Target, the McjB C-terminal domain-containing protein from Dyadobacter (possibly a single domain of it): MGKIGKLVGKWRNLSGPEKRIFLRAGWCLIWIKAGLLLLPFPLFRKWYHRASRPSRIENTPPESVKRAVWAVDTAANLLPFELLCLPRALATKYLLRNAPALTLEIGIEINPAKQFEAHAWVEQNGNIIIGRWPDTVSYKRLWVWE

Starting design, a 64-residue minibinder: PRLIDLFEKLIPQFESNPYYLRKAQDALQKAKETVDVDEEAFRDYAAEALVTFMLFAEAEAAAQ

Modelled complex:
Amino acid sequence: MGKIGKLVGKWRNLSGPEKRIFLRAGWCLIWIKAGLLLLPFPLFRKWYHRASRPSRIENTPPESVKRAVWAVDTAANLLPFELLCLPRALATKYLLRNAPALTLEIGIEINPAKQFEAHAWVEQNGNIIIGRWPDTVSYKRLWVWE
Amino acid sequence: PRLIDLFEKLIPQFESNPYYLRKAQDALQKAKETVDVDEEAFRDYAAEALVTFMLFAEAEAAAQ
Repeated sequence: MGKIGKLVGKWRNLSGPEKRIFLRAGWCLIWIKAGLLLLPFPLFRKWYHRASRPSRIENTPPESVKRAVWAVDTAANLLPFELLCLPRALATKYLLRNAPALTLEIGIEINPAKQFEAHAWVEQNGNIIIGRWPDTVSYKRLWVWE
Repeated sequence: PRLIDLFEKLIPQFESNPYYLRKAQDALQKAKETVDVDEEAFRDYAAEALVTFMLFAEAEAAAQ
């Protein structure tokens, strides 16, 4: 009873806009994960690019950016499959596609004492909005998702 | 050429998952075939290899 009851309580405490963006984030993550797993990458990339095309670039209030990031991370933690950095970055960029100056970055760990790892994150005007890493790790940008 | 060297260092990490190993090897081979011929194709295959690695990491996290 505890886990489902706690989730229902958290759901009831959400505002209307929080409920909407949370549901959109969850659907978006499912859609992206399925596309990444099931479609050839070139096809998924074309489709994602078309779907994520901004209709009109508008200044997006910082509160709306924070809400979208919260929704993506929260939904990703609750869904019954593993959603690490890439699906979260893709979902965030999609949800905020009308916001100016967003880039999705992919990089690798460059510390020679560590195993190679890849990471994806989103920046707005050079500031990381999702996918921030701890000071013990350093990623070098290799590729920008276009 | 440096990207291909980096990707080859990533390949041993896939050995625990034959499915993703084959996908990564295929993408890397296509990147090698296009590096001097078609820059856009090379970039696309390199991106595919990086994405494959991140999907492998998700599969490994789910297995643990």

The site combined target helices (Lys33, Leu36, Phe41, Arg45, Leu86), strands (Ile106, Ile108, Ala118, Trp143) and loops around Leu84 and Phe116. The binder met this largely hydrophobic surface with helix 3, supported by helix 1. All structures and changes in binding were predicted, and none was measured. Each variant was compared with the parent sequence, meaning the best design up to that point.

Variant 1. After Q13Y, E48V and L50F, the predicted affinity for the target was lower. In the parent sequence, Gln13 on helix 1 only grazed target Gln115 and Phe116, while on helix 3 Glu48 lay against target Phe41 and Leu50 against target Ile106. The variant could not be placed reliably. A phenyl ring at position 50 may have crowded the target strands, but the three mutations could not be separated.

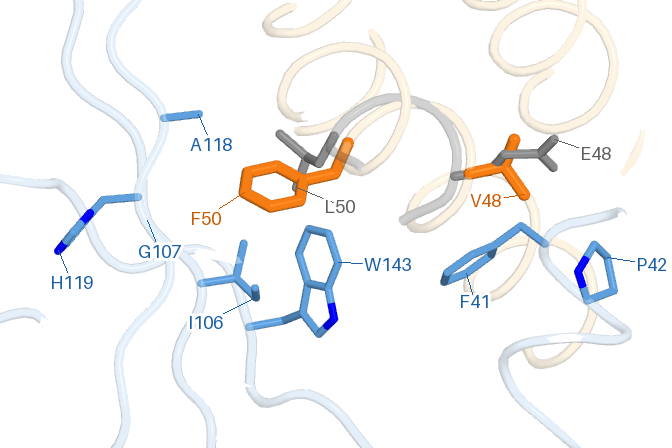
L50F and E48V near target Phe41, Ile106 and Trp143, with old side chains in gray, new ones in orange and target residues in blue. The close-ups each come from a single predicted structure, whose polar contacts are dashed; a bond that most other predictions lack is treated as absent in the text.

Variant 2. For E48Y, F53K and A62L, the model expected binding to fall. Binder Phe53 had rested on target Phe116, Glu117 and Ala118, Glu48 had met target Phe41, and Ala62 had just reached target Glu82. No dependable bound structure emerged. Exchanging an interface ring for a charged lysine was a plausible cost, although either accompanying mutation could have contributed.

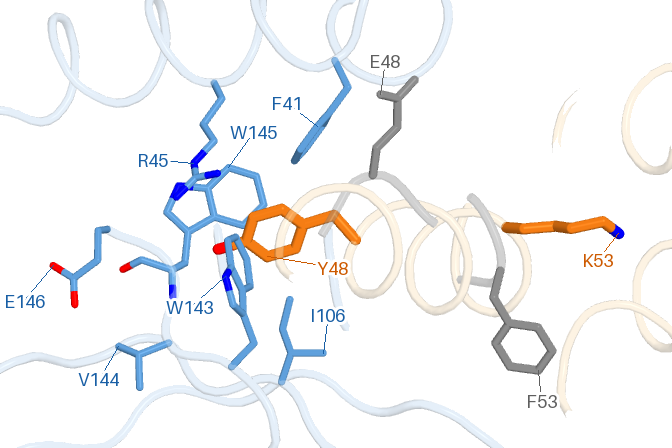
F53K and E48Y, with the variant laid onto the earlier design's pose, and target Phe41, Arg45, Ile106 and Trp143.

Variant 3. L3I with L55W was predicted to make the binder bind the target worse. Leu3 on helix 1 had touched target Leu142, and Leu55 on helix 3 had touched target Leu36. The new contacts were uncertain. Tryptophan may have been too bulky beside the target helix, or the branching of isoleucine may have fitted poorly at position 3.

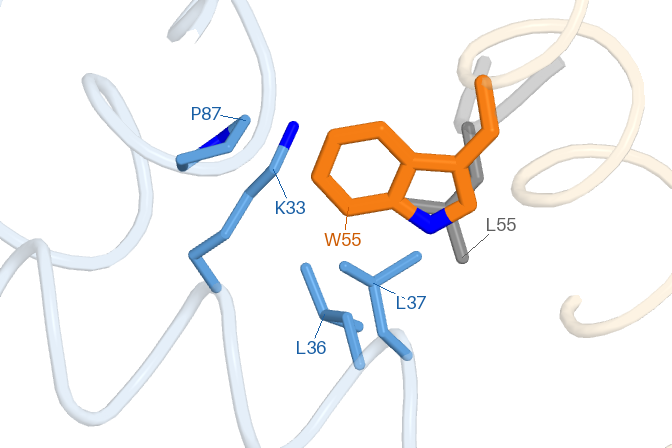
L55W beside target Lys33, Leu36, Leu37 and Pro87.

Variant 4. Computed affinity after L50V stood about level with that of the parent sequence. The shorter side chain exchanged contact with target Ile106 for Ile108 and Trp143, and binder Lys9 gained hydrogen bonds to the backbone of target Pro112 and Lys114. Position 50 apparently tolerated a smaller hydrophobic residue, but the rearrangement brought no clear advantage and the parent sequence was retained.

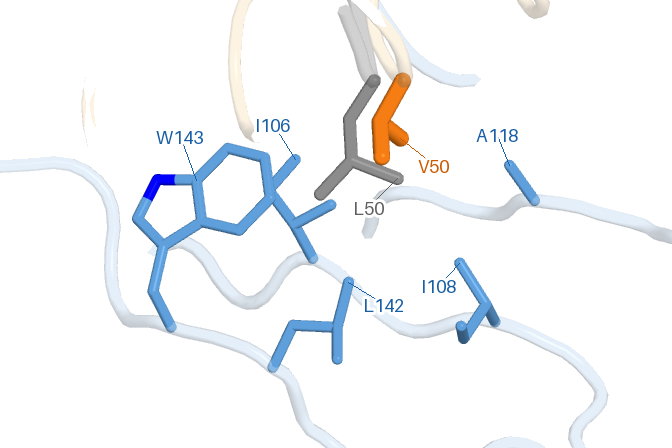
L50V among target Ile106, Ile108, Ala118 and Trp143.

Variant 5. After L50A and V51T, the modelled affinity was lower. Binder Leu50 had covered target Ile106, and Val51 had sat against target Phe41 and Leu86. The variant's position on the target was unresolved. Alanine removes most of a side chain and threonine puts a hydroxyl where valine has a methyl, so together they probably thinned the hydrophobic face of helix 3.

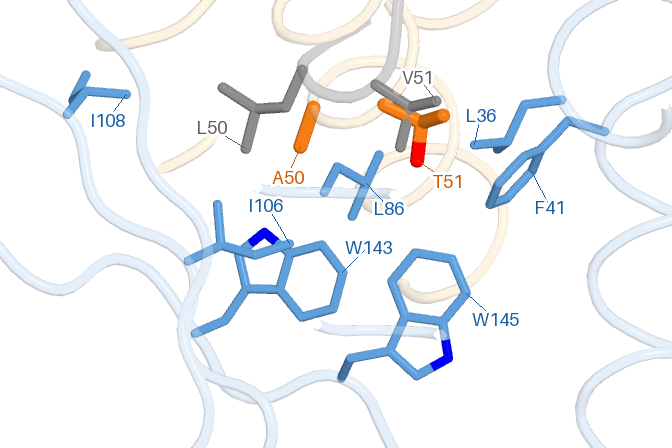
V51T and L50A with target Phe41, Leu86, Ile106 and Ile108.

Variant 6. For E58F, binding was expected to fall. Glu58, toward the end of binder helix 3, had formed a salt bridge with target Lys33 and a hydrogen bond to the backbone of target Leu84, while fitting against Leu83, Leu84 and Pro87. No trustworthy pose was obtained. Phenylalanine can make neither polar interaction, which likely mattered more than its match to the hydrophobic neighbours.

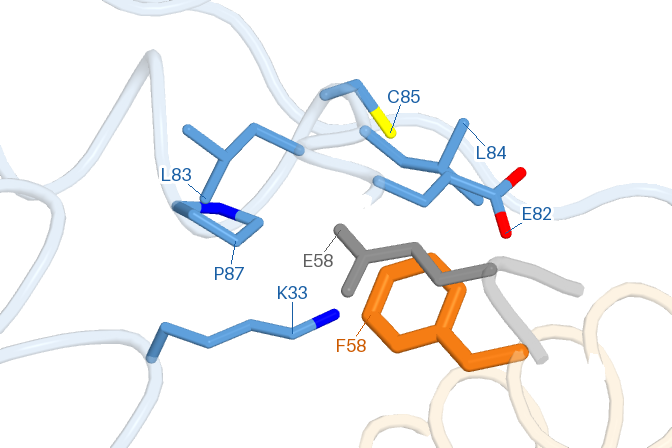
E58F with target Lys33, Leu83, Leu84 and Pro87.

Variant 7. E58Q made the binder a worse partner for the target in the prediction. Glutamine keeps nearly the shape of glutamate and can still form hydrogen bonds, but it has no charge to pair with target Lys33. This suggested that the negative charge itself mattered, though the complex was too uncertain to show what Gln58 did.

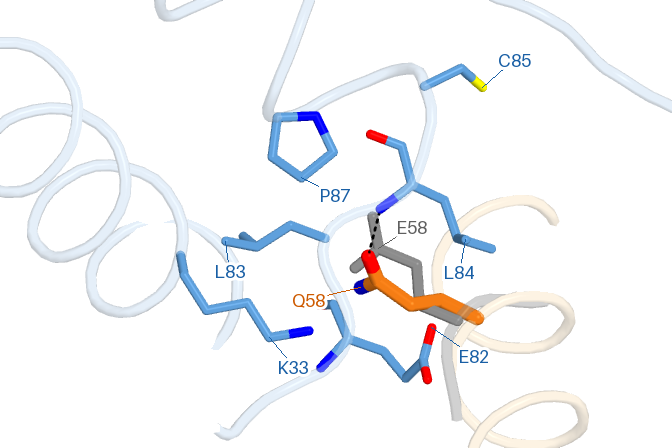
E58Q beside target Lys33 and the stretch from Glu82 to Cys85.

Variant 8. Predicted affinity after M54Q stood below that of the parent sequence. Binder Met54, in the middle of the helix 3 contact face, had nestled among target Leu86, Ile106, Ala118 and His119. Gln54 could not be located with confidence. Its length is similar, so the likely penalty was that of burying a polar amide in a mostly nonpolar pocket.

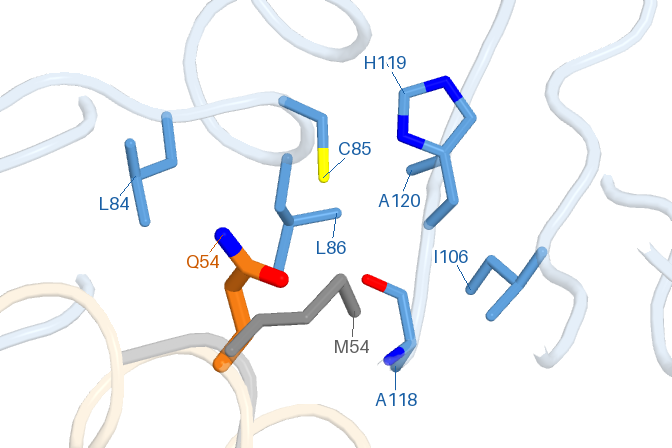
M54Q among target Leu86, Ile106, Ala118 and His119.

Variant 9. After M54Q, A61L and A62V, the computed affinity was lower. Binder Ala61 had leaned on target Glu82, which Ala62 only brushed, and no reliable arrangement was found for their replacements. M54Q had already been unfavorable alone, and larger hydrophobic residues at the end of the helix did not make up for it.

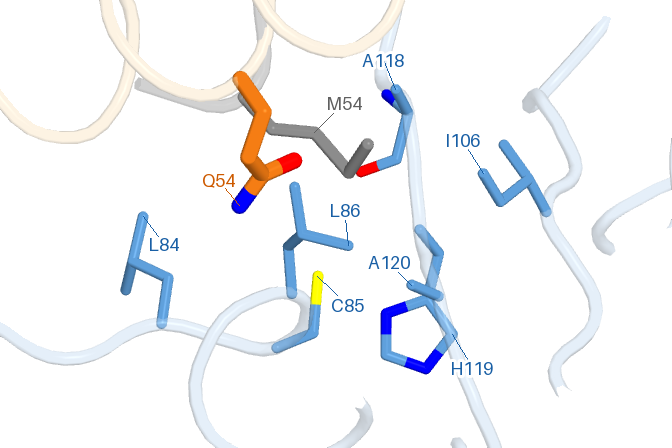
M54Q with target Leu84, Leu86, Ile106 and Ala118.

Variant 10. For F53Y, the model expected binding to hold roughly steady. Binder Tyr53 kept the contacts with target Glu117 and Ala118, and traded packing against target Phe116 for a hydrogen bond to its backbone. The retained ring seemed to do most of the work, with no evident net gain from the hydroxyl. Phe53 stayed.

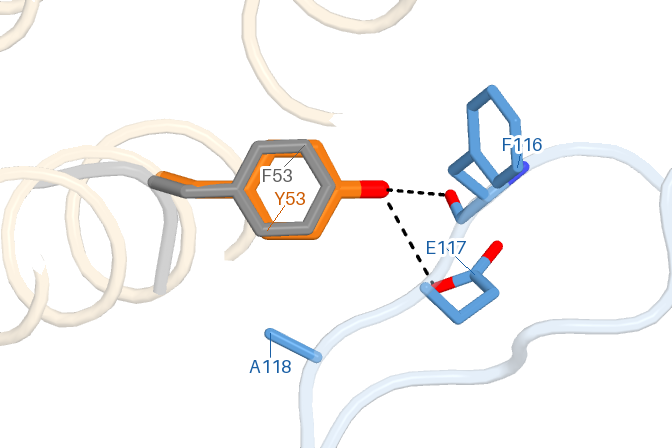
F53Y next to target Phe116, Glu117 and Ala118.

Variant 11. Q13V with E58R was predicted to weaken the binder's hold on the target. Arginine put a positive charge where Glu58 had paired with target Lys33, whereas Gln13 had made only marginal contact. The pose was undetermined. Charge repulsion would agree with the other results at position 58, but a cost from valine in helix 1 was not excluded.

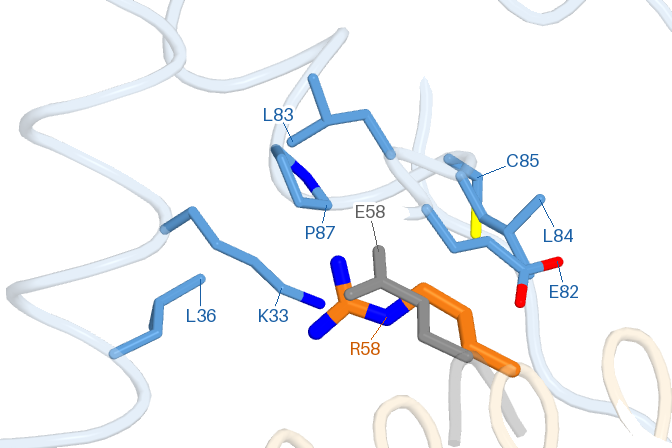
E58R with target Lys33, Leu36, Glu82 and Leu84.

Variant 12. Modelled affinity after A47L and L50V stood above that of the parent sequence. On helix 3, Leu47 kept the contacts of alanine with target Phe41 and Trp143 and also reached Ile106, which Val50 left for Ile108 and Trp143. Binder Phe7 picked up target Phe116 and Trp143, and the backbone of binder Arg43 gained a hydrogen bond to Trp143.

Since L50V alone had been about neutral, the gain pointed to A47L, at least alongside Val50. The two positions lie about a helical turn apart, and the larger residue plausibly covered surface that the smaller one vacated. This variant became the parent sequence.

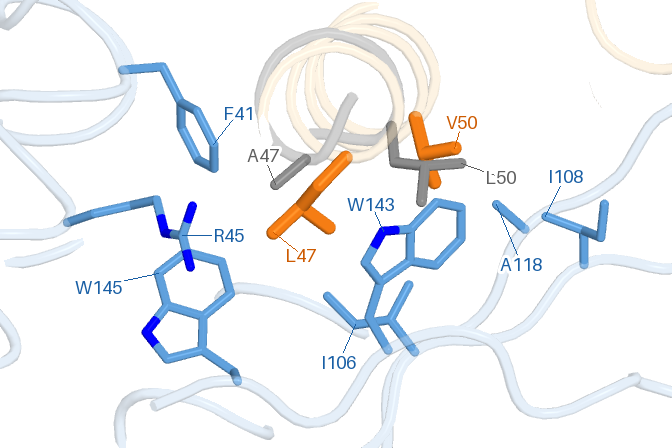
A47L and L50V with target Phe41, Ile106, Ile108 and Trp143.

Variant 13. After L47P, the predicted affinity was far lower. Binder Leu47 had spanned target Phe41, Ile106 and Trp143, and the proline variant gave no credible complex. Proline lacks both the reach of leucine and the backbone amide hydrogen that a helix uses, so it probably disturbed helix 3 as well as the packing. Leu47 was kept.

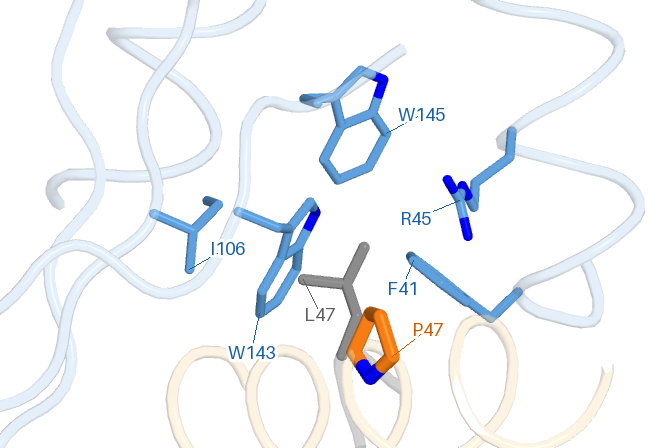
L47P near target Phe41, Arg45, Ile106 and Trp143.

Variant 14. For L10A, the model expected binding to rise sharply. Position 10 on binder helix 1 touched target Phe116 both as leucine and as alanine. Elsewhere, binder Leu3 gained a contact with target Trp143 and binder Phe7 lost one. The smaller side chain may have let helix 1 settle more comfortably against the target loop, but the contacts alone did not explain so large a change. L10A was carried forward.

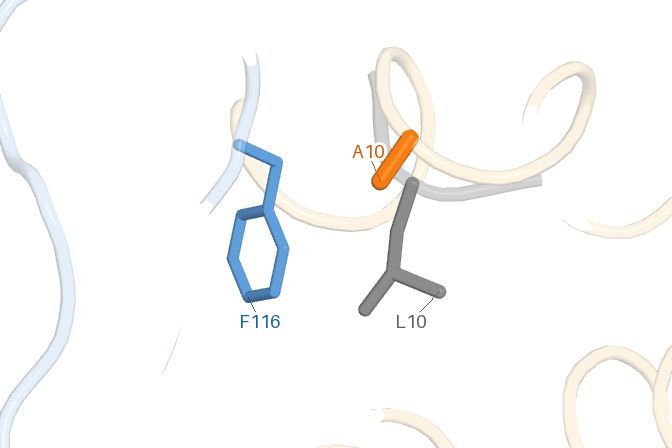
L10A beside target Phe116.

Variant 15. With L6I, R43S and A57K, the binder was predicted to bind the target about as well as before. Leu6, which in the current parent sequence lay against target Pro112, gave way to an isoleucine contacting Phe116. On helix 3, Ser43 kept the backbone hydrogen bond to target Trp143 and added another hydrogen bond to it. Lys57, like alanine, scarcely reached target Leu84. The effects were either small or offsetting, and the variant was not adopted.

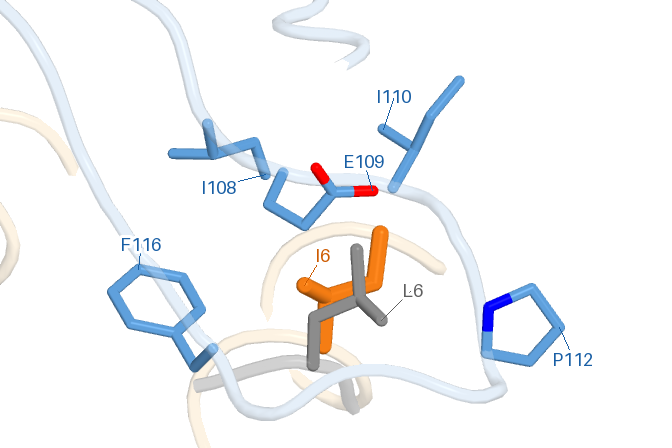
L6I with target Ile108, Ile110, Pro112 and Phe116.

Variant 16. Computed affinity after R43S, A49F and A57K stood above that of the parent sequence. Ala49 on helix 3 had made no consistent contact, whereas Phe49 lay against target Phe116, pairing two aromatic side chains. Ser43 again added a hydrogen bond to target Trp143, and Lys57 remained peripheral. Binder Leu3 lost its contact with target Trp143, as did binder Met54 with target Ile106.

A49F was the likeliest source of the gain, because the other two mutations had appeared in the neutral variant 15. It was never tried alone, however, and L6I could have masked a benefit there. All three mutations were kept.

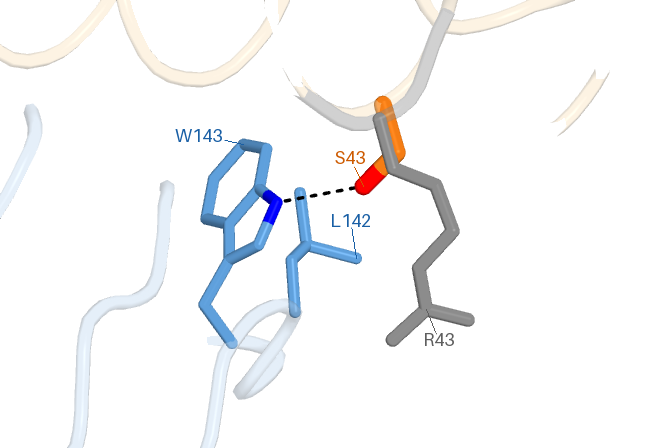
R43S next to target Leu142 and Trp143.

Variant 16 was the best design overall. It carried L10A, R43S, A47L, A49F, L50V and A57K, its interface was modelled with confidence, and its predicted binding was far better than that of the starting design.

Final sequence: PRLIDLFEKAIPQFESNPYYLRKAQDALQKAKETVDVDEEAFSDYALEFVVTFMLFKEAEAAAQ

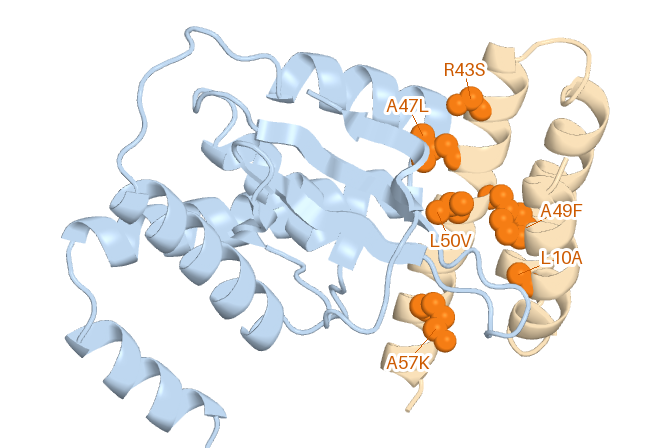
The whole final complex, with the target in pale blue, the binder in pale orange and the side chains that differ from the start as orange spheres.

Against this target, the predictions favored a continuous hydrophobic face on binder helix 3. Leu47 and Val50 shared the surface formed by target Phe41, Ile106, Ile108 and Trp143, while Val51, Met54 and Leu55 extended the face over target Leu86, Ala118 and Leu36. Acidic residues flanked it. Glu58 paired with target Lys33 and was preferred to every replacement tried, and Asp44 paired with target Arg45 but was never varied. Around target Phe116, the favored binder arrangement was a small residue at position 10, phenylalanine or tyrosine at 53, and probably an aromatic ring at 49. The separate value of Ser43 and Lys57 remained unproven.

The predictions argued against removing the negative charge at binder position 58, placing a polar amide at 54, or introducing proline at 47. Less firmly, because these mutations came in combinations, they also disfavored lysine at 53, threonine at 51, tryptophan at 55, and a residue as large as phenylalanine or as small as alanine at 50.